Side-chain chemistry of a minibinder against a Pandoraea DUF4180 protein

A site that mixes aromatic rings with carboxylates and amides poses a chemical problem: covering the rings is favorable, but stripping water from their polar neighbors is costly unless they find new partners. An 86-residue helical minibinder faced such a site on a DUF4180 domain-containing protein from Pandoraea.

Target sequence: MPQALNPRDEIIAIDNVPLLVWNAPANAIAREADVNELLAAAWENDVTWVAVHTDVLHDDFYRLETGLAGAMLQKLVNYGVKLAVIGDITPWLARSEAFSAFVREANRGRTTAFTTTLEALKRHATKNL

Starting binder sequence: SEEVEEMYARLARIIAAVLALLKAHPGMPPEDLQKLIEEIEALFEEVKKLRNQRAINMARFIADMFRKRKSDQERREAGEDVPPAQ

Computed backbone of the complex, before any changes:
């Protein structure tokens, strides 16, 4: 069943792992409850990995003090869905050492990846999928 | 297996319906939510027999959504400061 927010989602394969590119509008995830739609989309498409472009996540995600990133990622881990954030995050990295550290730790793990492009995600996935 | 794939499709349809239902009825009474919890708990016993973690996570998500909404609604009715239903 298609989501009202994502009529043009794509399924791609990275190292034979299916991944949903969730093409939601800008700021589609601005609150913890909005993550429910991403979970539903992952399950509808029978994938574990979901990729979103950077503008799908409200600015509050990139400001750690809001708690949005923590709440979202914990929920995804709790229900077994993994997130890739695709795009240029340099402005947020430059403004916050805490966010920079958060991104480095996420990219060392197995549940969340920040990469500039889907091609870069393929290289990241070889090490962590 | 075909049985697991059919359960995925069933659970995905239920999740979509539950999201729509809760959005359409932000003030659903706790007693109605309790009945929905009991129905999903019966489904969850069937899902556990498949021993598939994804299906278990999907069923658990449905139950958790109803329980969270019920808890929030009971707290509002008791006069607690709870964020609006989303």
């Amino acid at each position: 069943m298609p989501q009202a927010l994502n009529p043009r989602d794509e399924i791609i394969a990275i190292d034979n792992v299916p991944l949903l590119v969730w093409n939601a509008p800008a700021n589609a995830i601005a609150r913890e409850a909005d993550v429910n739609e991403l979970l539903a989309a992952a399950w509808e498409n029978d994938v574990t990995w979901v990729a979103v472009h950077t503008d799908v996540l409200h600015d509050d995600f990139y400001r750690l003090e809001t708690g949005l990133a923590g709440a979202m990622l914990q929920k995804l881990v709790n229900y077994g869905v993994k997130l890739a954030v695709i795009g240029d995050i340099t402005p947020w990295l430059a403004r916050s050492e805490a966010f920079s550290a958060f991104v480095r730790e996420a990219n060392r793990g197995r549940t969340t990846a920040f990469t500039t492009t889907l091609e870069a995600l393929k290289r990241h996935a070889t090490k962590n999928l | 297996s075909e049985e697991v794939e059919e359960m995925y499709a069933r659970l995905a349809r239920i999740i979509a319906a539950v999201l729509a239902l809760l959005k359409a009825h932000p003030g659903m009474p706790p007693e109605d939510l309790q009945k929905l919890i009991e129905e999903i708990e019966a489904l969850f016993e069937e899902v556990k027999k498949l021993r598939n973690q994804r299906a278990i996570n999907m069923a658990r998500f449905i139950a958790d959504m109803f329980r969270k909404r019920k808890s929030d609604q009971e707290r509002r009715e008791a006069g607690e400061d709870v964020p609006p239903a989303q």

All structures and binding effects were predicted from modelled interfaces, and none was measured. Each variant carried a replacement in the binder and was compared with the template, meaning the best design up to that point.

1. F44->L changed a helix 2 residue that had no stable contact with the target. Judged against the template, the variant's predicted hold was neither firmer nor looser, and F44 was kept. Leucine also stayed clear of the target. Elsewhere, binder R60 stopped packing against target Y79, apparently at little cost.

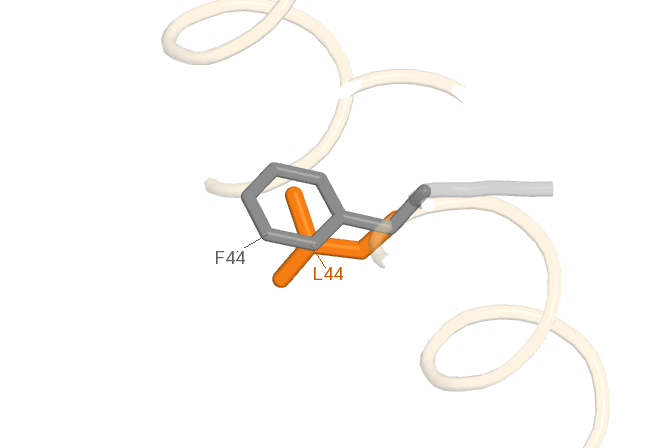
F44->L is shown with the old side chain in gray and the new one in orange; target residues, blue in the close-ups, are too distant to appear here. Only one of the repeated predictions is pictured each time, with dashes for its possible hydrogen bonds; the description keeps to bonds found in a majority of the models.

2. R54->M replaced a helix 3 arginine that lay against target D46 and formed a salt bridge with it. With methionine present, the binder's hold was predicted to loosen greatly, so the template stood. The variant could not be placed reliably on the target. Methionine is long and flexible but uncharged, which suggested that reach alone could not stand in for the ion pair.

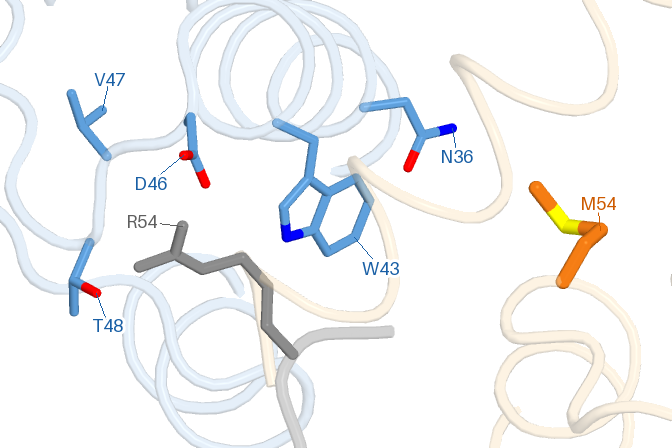
R54->M is overlaid on the template's pose, with target N36, W43, D46, V47 and T48.

3. M58->Y altered a helix 3 methionine that rested on target W43. When this replacement was made, predicted binding went down sharply, and M58 was retained. No trustworthy bound arrangement emerged. A flexible thioether can mold itself to an indole, whereas the broad, rigid tyrosine ring may not have fitted the same space.

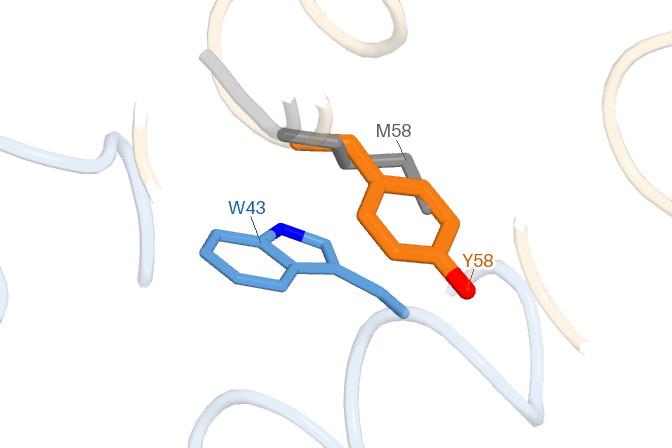
M58->Y is shown beside target W43.

4. D64->T exchanged a helix 3 aspartate that touched target Y79 and hydrogen-bonded to it. With threonine, the modelled association seemed to deteriorate severely, and the variant was set aside. Its position on the target was uncertain. A carboxylate is a good acceptor for a phenolic hydroxyl, and the neutral, branched threonine probably could not reproduce that geometry.

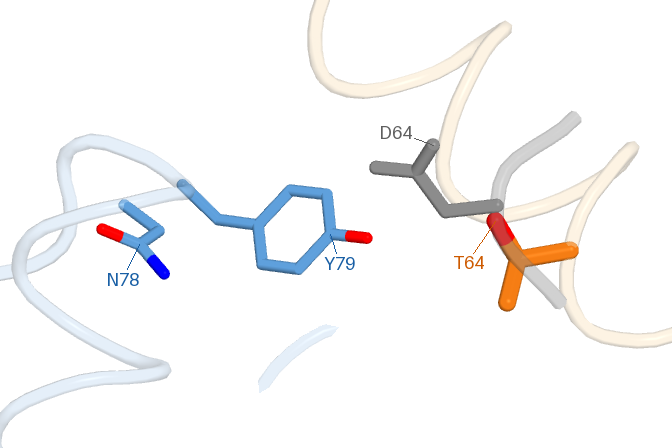
D64->T appears with target N78 and Y79.

5. R60->I removed a helix 3 arginine that hydrogen-bonded to the side chain and backbone of target N78 and leaned on target Y79. As for binding, the prediction was a far looser complex, so R60 stayed. No dependable contacts could be assigned. Isoleucine has no side-chain donors, and since the packing on Y79 had lapsed harmlessly in variant 1, the hydrogen bonds were the likelier loss to matter.

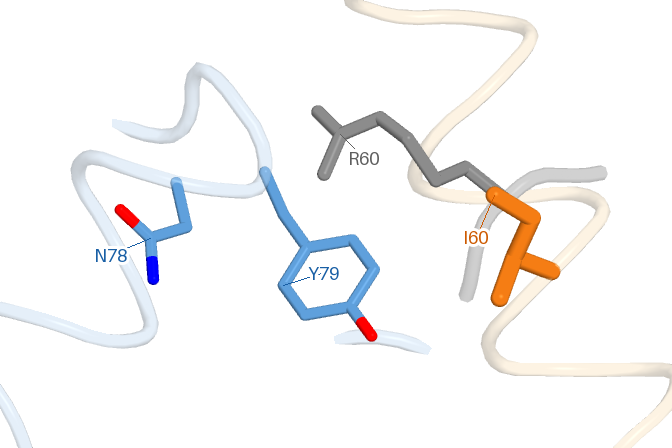
R60->I is drawn alongside target N78 and Y79.

6. R54->Q put a neutral amide in place of the arginine paired with target D46. After this replacement, the binder was predicted to hold on far more loosely than the template, which was retained. The models gave no convincing binding mode. Glutamine can donate hydrogen bonds, so polarity without arginine's charge and length appeared insufficient.

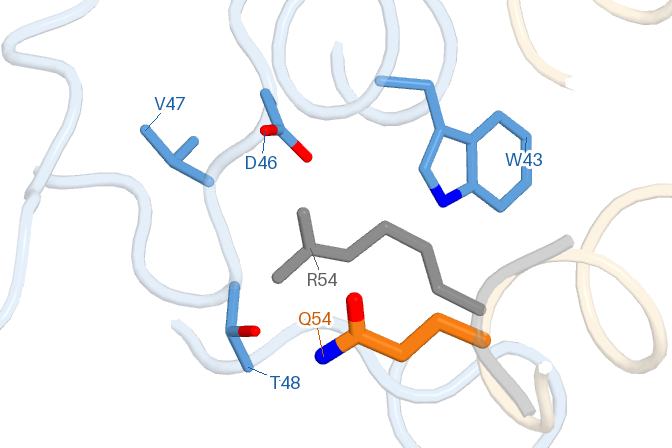
R54->Q is superimposed on the template's pose, with target W43, D46, V47 and T48.

7. A85->P changed the penultimate residue, in the binder's terminal loop, where alanine made no lasting contact with the target. Relative to the template, the variant's predicted hold was firmer, and it became the new template. Proline made no lasting contact either, so the contacts did not explain the gain. Its ring restricts backbone rotation and may have steadied the tail.

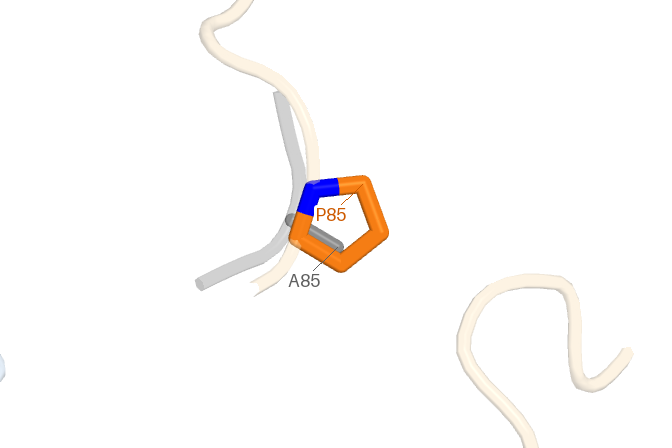
A85->P is shown with no target residue near enough to draw.

8. R54->V shortened the side chain that, in the new template, still formed a salt bridge with target D46. Once valine was present, the computed hold loosened drastically, and arginine was kept. The bound orientation was left unresolved. Valine offers neither charge nor reach, so the result was again consistent with loss of the ion pair.

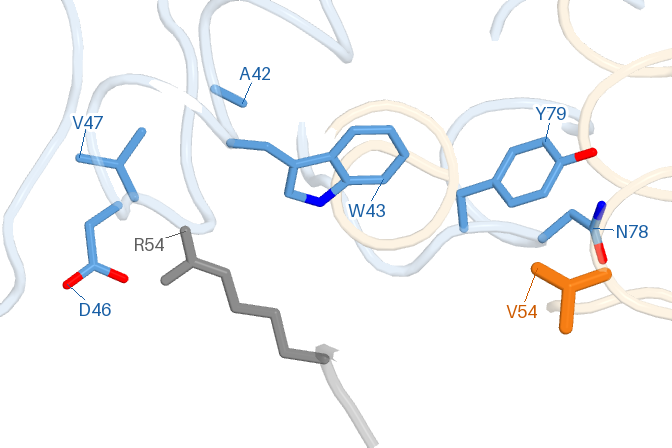
R54->V is laid onto the template's pose, with target residues including W43, D46 and V47.

9. N57->F replaced a helix 3 asparagine that sat against target Y79 and hydrogen-bonded to its backbone. Making this replacement sent predicted binding steeply down, so N57 remained. No credible complex was obtained. Although aromatic rings often pack well together, the phenyl group could not supply the hydrogen bond and may also have been too bulky so near the target's main chain.

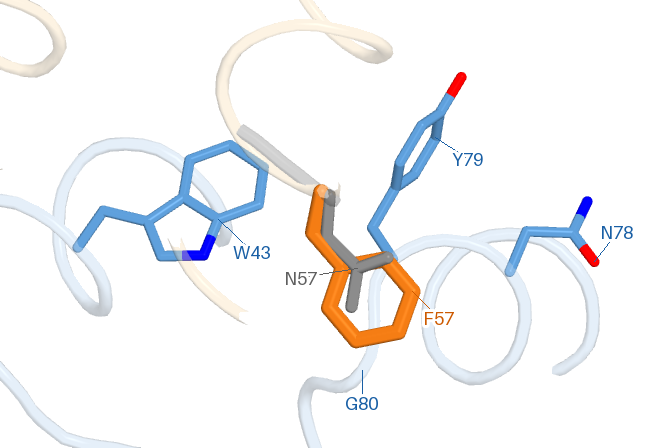
N57->F is shown among target W43, N78, Y79 and G80.

10. R54->Y substituted a phenol for the guanidinium group that paired with target D46. With tyrosine, the computed association appeared to weaken greatly, leaving the template unchanged. Its contacts could not be read with confidence. Methionine, glutamine, valine and tyrosine differ widely in shape and polarity, so their shared lack of positive charge was the simplest explanation, though arginine's particular geometry may also have mattered.

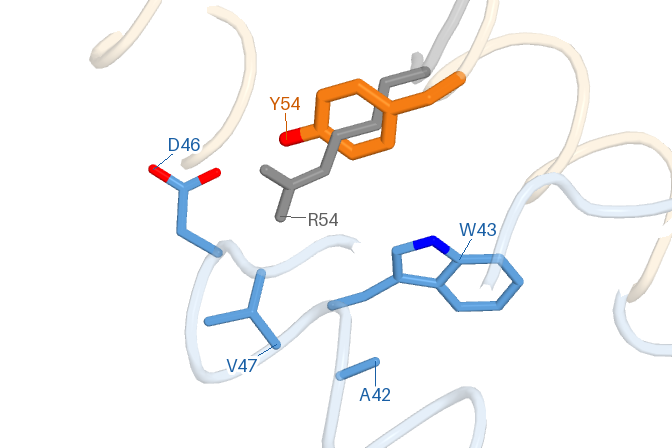
R54->Y is overlaid on the template's pose beside target A42, W43, D46 and V47.

11. F61->N removed a helix 3 ring nestled among target N36, L39, W43 and Y79. In this case the prediction was much looser binding, and F61 was preserved. The variant had no well-defined placement. A small amide probably left the space between those largely nonpolar side chains unfilled, while being costly to remove from water.

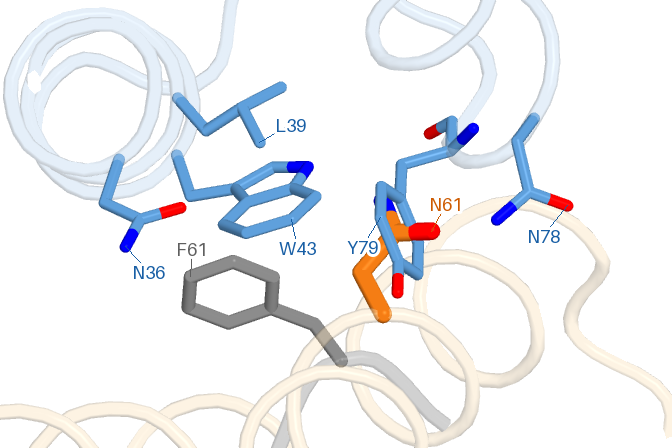
F61->N is placed on the template's pose, with target N36, L39, W43, N78 and Y79.

12. A16->Y enlarged a helix 1 residue that only grazed target E44. Afterward, the modelled binder held on about as tightly as the template, and the replacement was not adopted. Tyrosine did pack against target A40 and E44. The added contact brought no evident benefit, perhaps because partly shielding a carboxylate from water offset the packing.

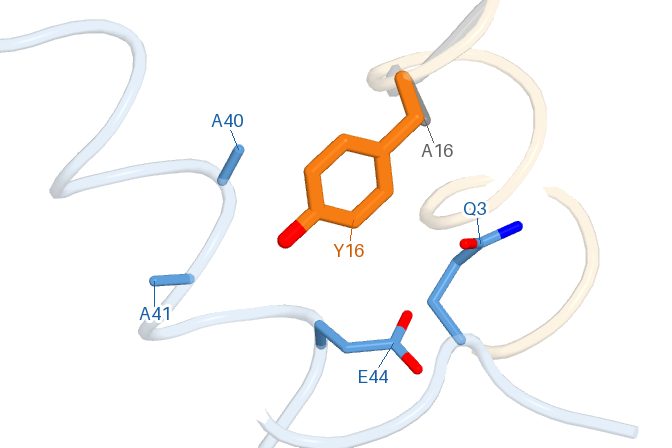
A16->Y appears with target Q3, A40, A41 and E44.

13. I40->A trimmed a residue in the binder's helix 2 that had no persistent target contact. Compared with the template, the predicted hold was firmer, and this replacement was carried forward alongside P85. The alanine did not engage the target either, but binder L19 and M65 now packed against target N36, while binder D64 lost its packing on target Y79. A smaller side chain may have let the helices settle differently, improving the interface indirectly.

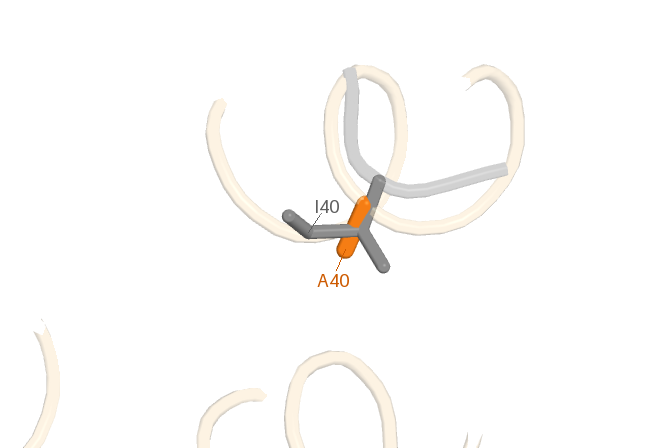
I40->A is shown in the binder, with no target residue within drawing distance.

14. M65->Y changed the helix 3 methionine that now lay against target N36. With tyrosine in place, the binder's grip was expected to stay about the same, so the template kept M65. The ring only brushed N36. Binder D64 regained its packing on target Y79 and the backbone of binder P84 hydrogen-bonded to target R31, but binder I15 no longer packed against target A40. These gains and losses may have roughly cancelled.

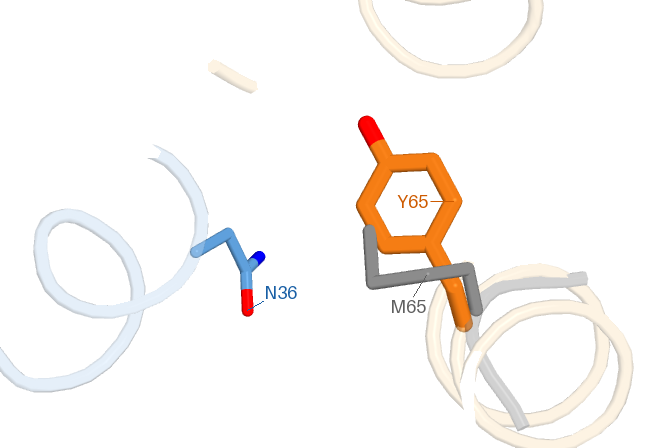
M65->Y is drawn next to target N36.

15. F61->Q put a flexible amide in place of the ring that contacted target N36, L39, W43 and Y79. When this was done, predicted binding fell far below that of the template, and the variant was dropped. No reliable docking arrangement resulted. Glutamine is a methylene longer than asparagine, yet both fared poorly, suggesting that this position needed nonpolar bulk.

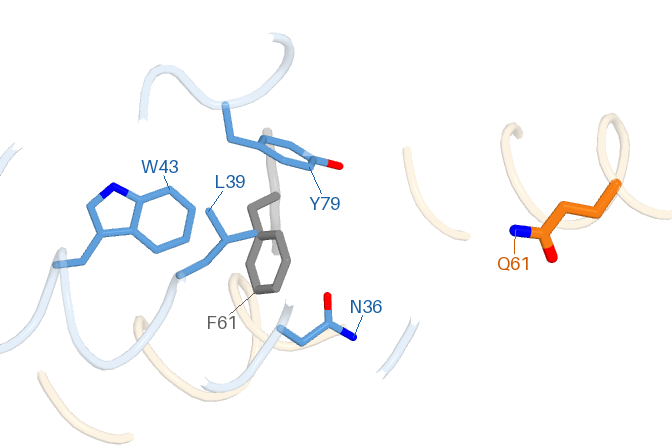
F61->Q is superimposed on the template's pose, with target N36, L39, W43 and Y79.

16. Y8->K replaced a helix 1 tyrosine that made only glancing contact with target D46. With lysine, the modelled association seemed to improve, and the variant became the template. K8 formed a salt bridge with D46. Binder R54 also gained packing against target W43 and V47 and a hydrogen bond to the backbone of D46. The added cation probably complemented the carboxylate, and it may have offset repulsion from nearby binder E5.

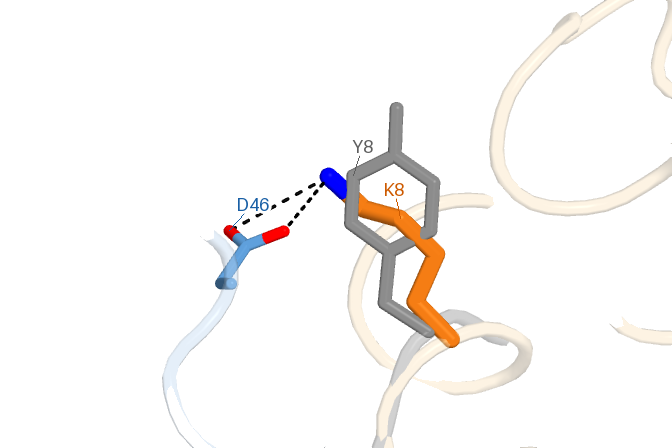
Y8->K is shown with target D46.

The best design overall was Y8->K + I40->A + A85->P. It was predicted to bind far better than the starting design, and its interface was modelled with confidence.

Final binder sequence: SEEVEEMKARLARIIAAVLALLKAHPGMPPEDLQKLIEEAEALFEEVKKLRNQRAINMARFIADMFRKRKSDQERREAGEDVPPPQ

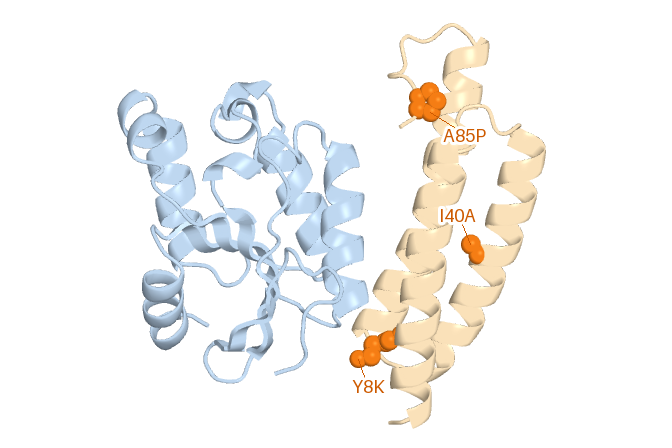
The whole final complex is shown with the target in pale blue, the binder in pale orange and the side chains that differ from the start as orange spheres.

The predictions favored a binder whose helix 3 carried the interface with a nonpolar center and closely matched polar neighbors. At the center, binder F61 supplied a hydrophobic ring against target N36, L39, W43 and Y79, and binder M58 laid a flexible chain on W43. Beside them, the binder's N57 amide, R60 guanidinium and D64 carboxylate hydrogen-bonded to the target's N78 and Y79 segment. Target D46 was best met with positive charge, from arginine at binder position 54 and lysine at position 8. In the final model, R54 also hydrogen-bonded to target T48.

Helix 1 added I15 against target W43, L19 against target N36 and K23 paired with target E37, although no variant tested these positions. Alanine at binder position 40 and proline at 85 were favored without any stable target contact of their own.

The predictions argued against neutral residues at binder position 54, amides at 61, tyrosine at 58, and giving up the hydrogen-bonding groups at 57, 60 and 64. Tyrosine at 16 or 65 was tolerated but added no clear benefit. The favored course was to preserve the fit around the target's aromatic rings and give its neighboring polar and acidic groups complementary partners.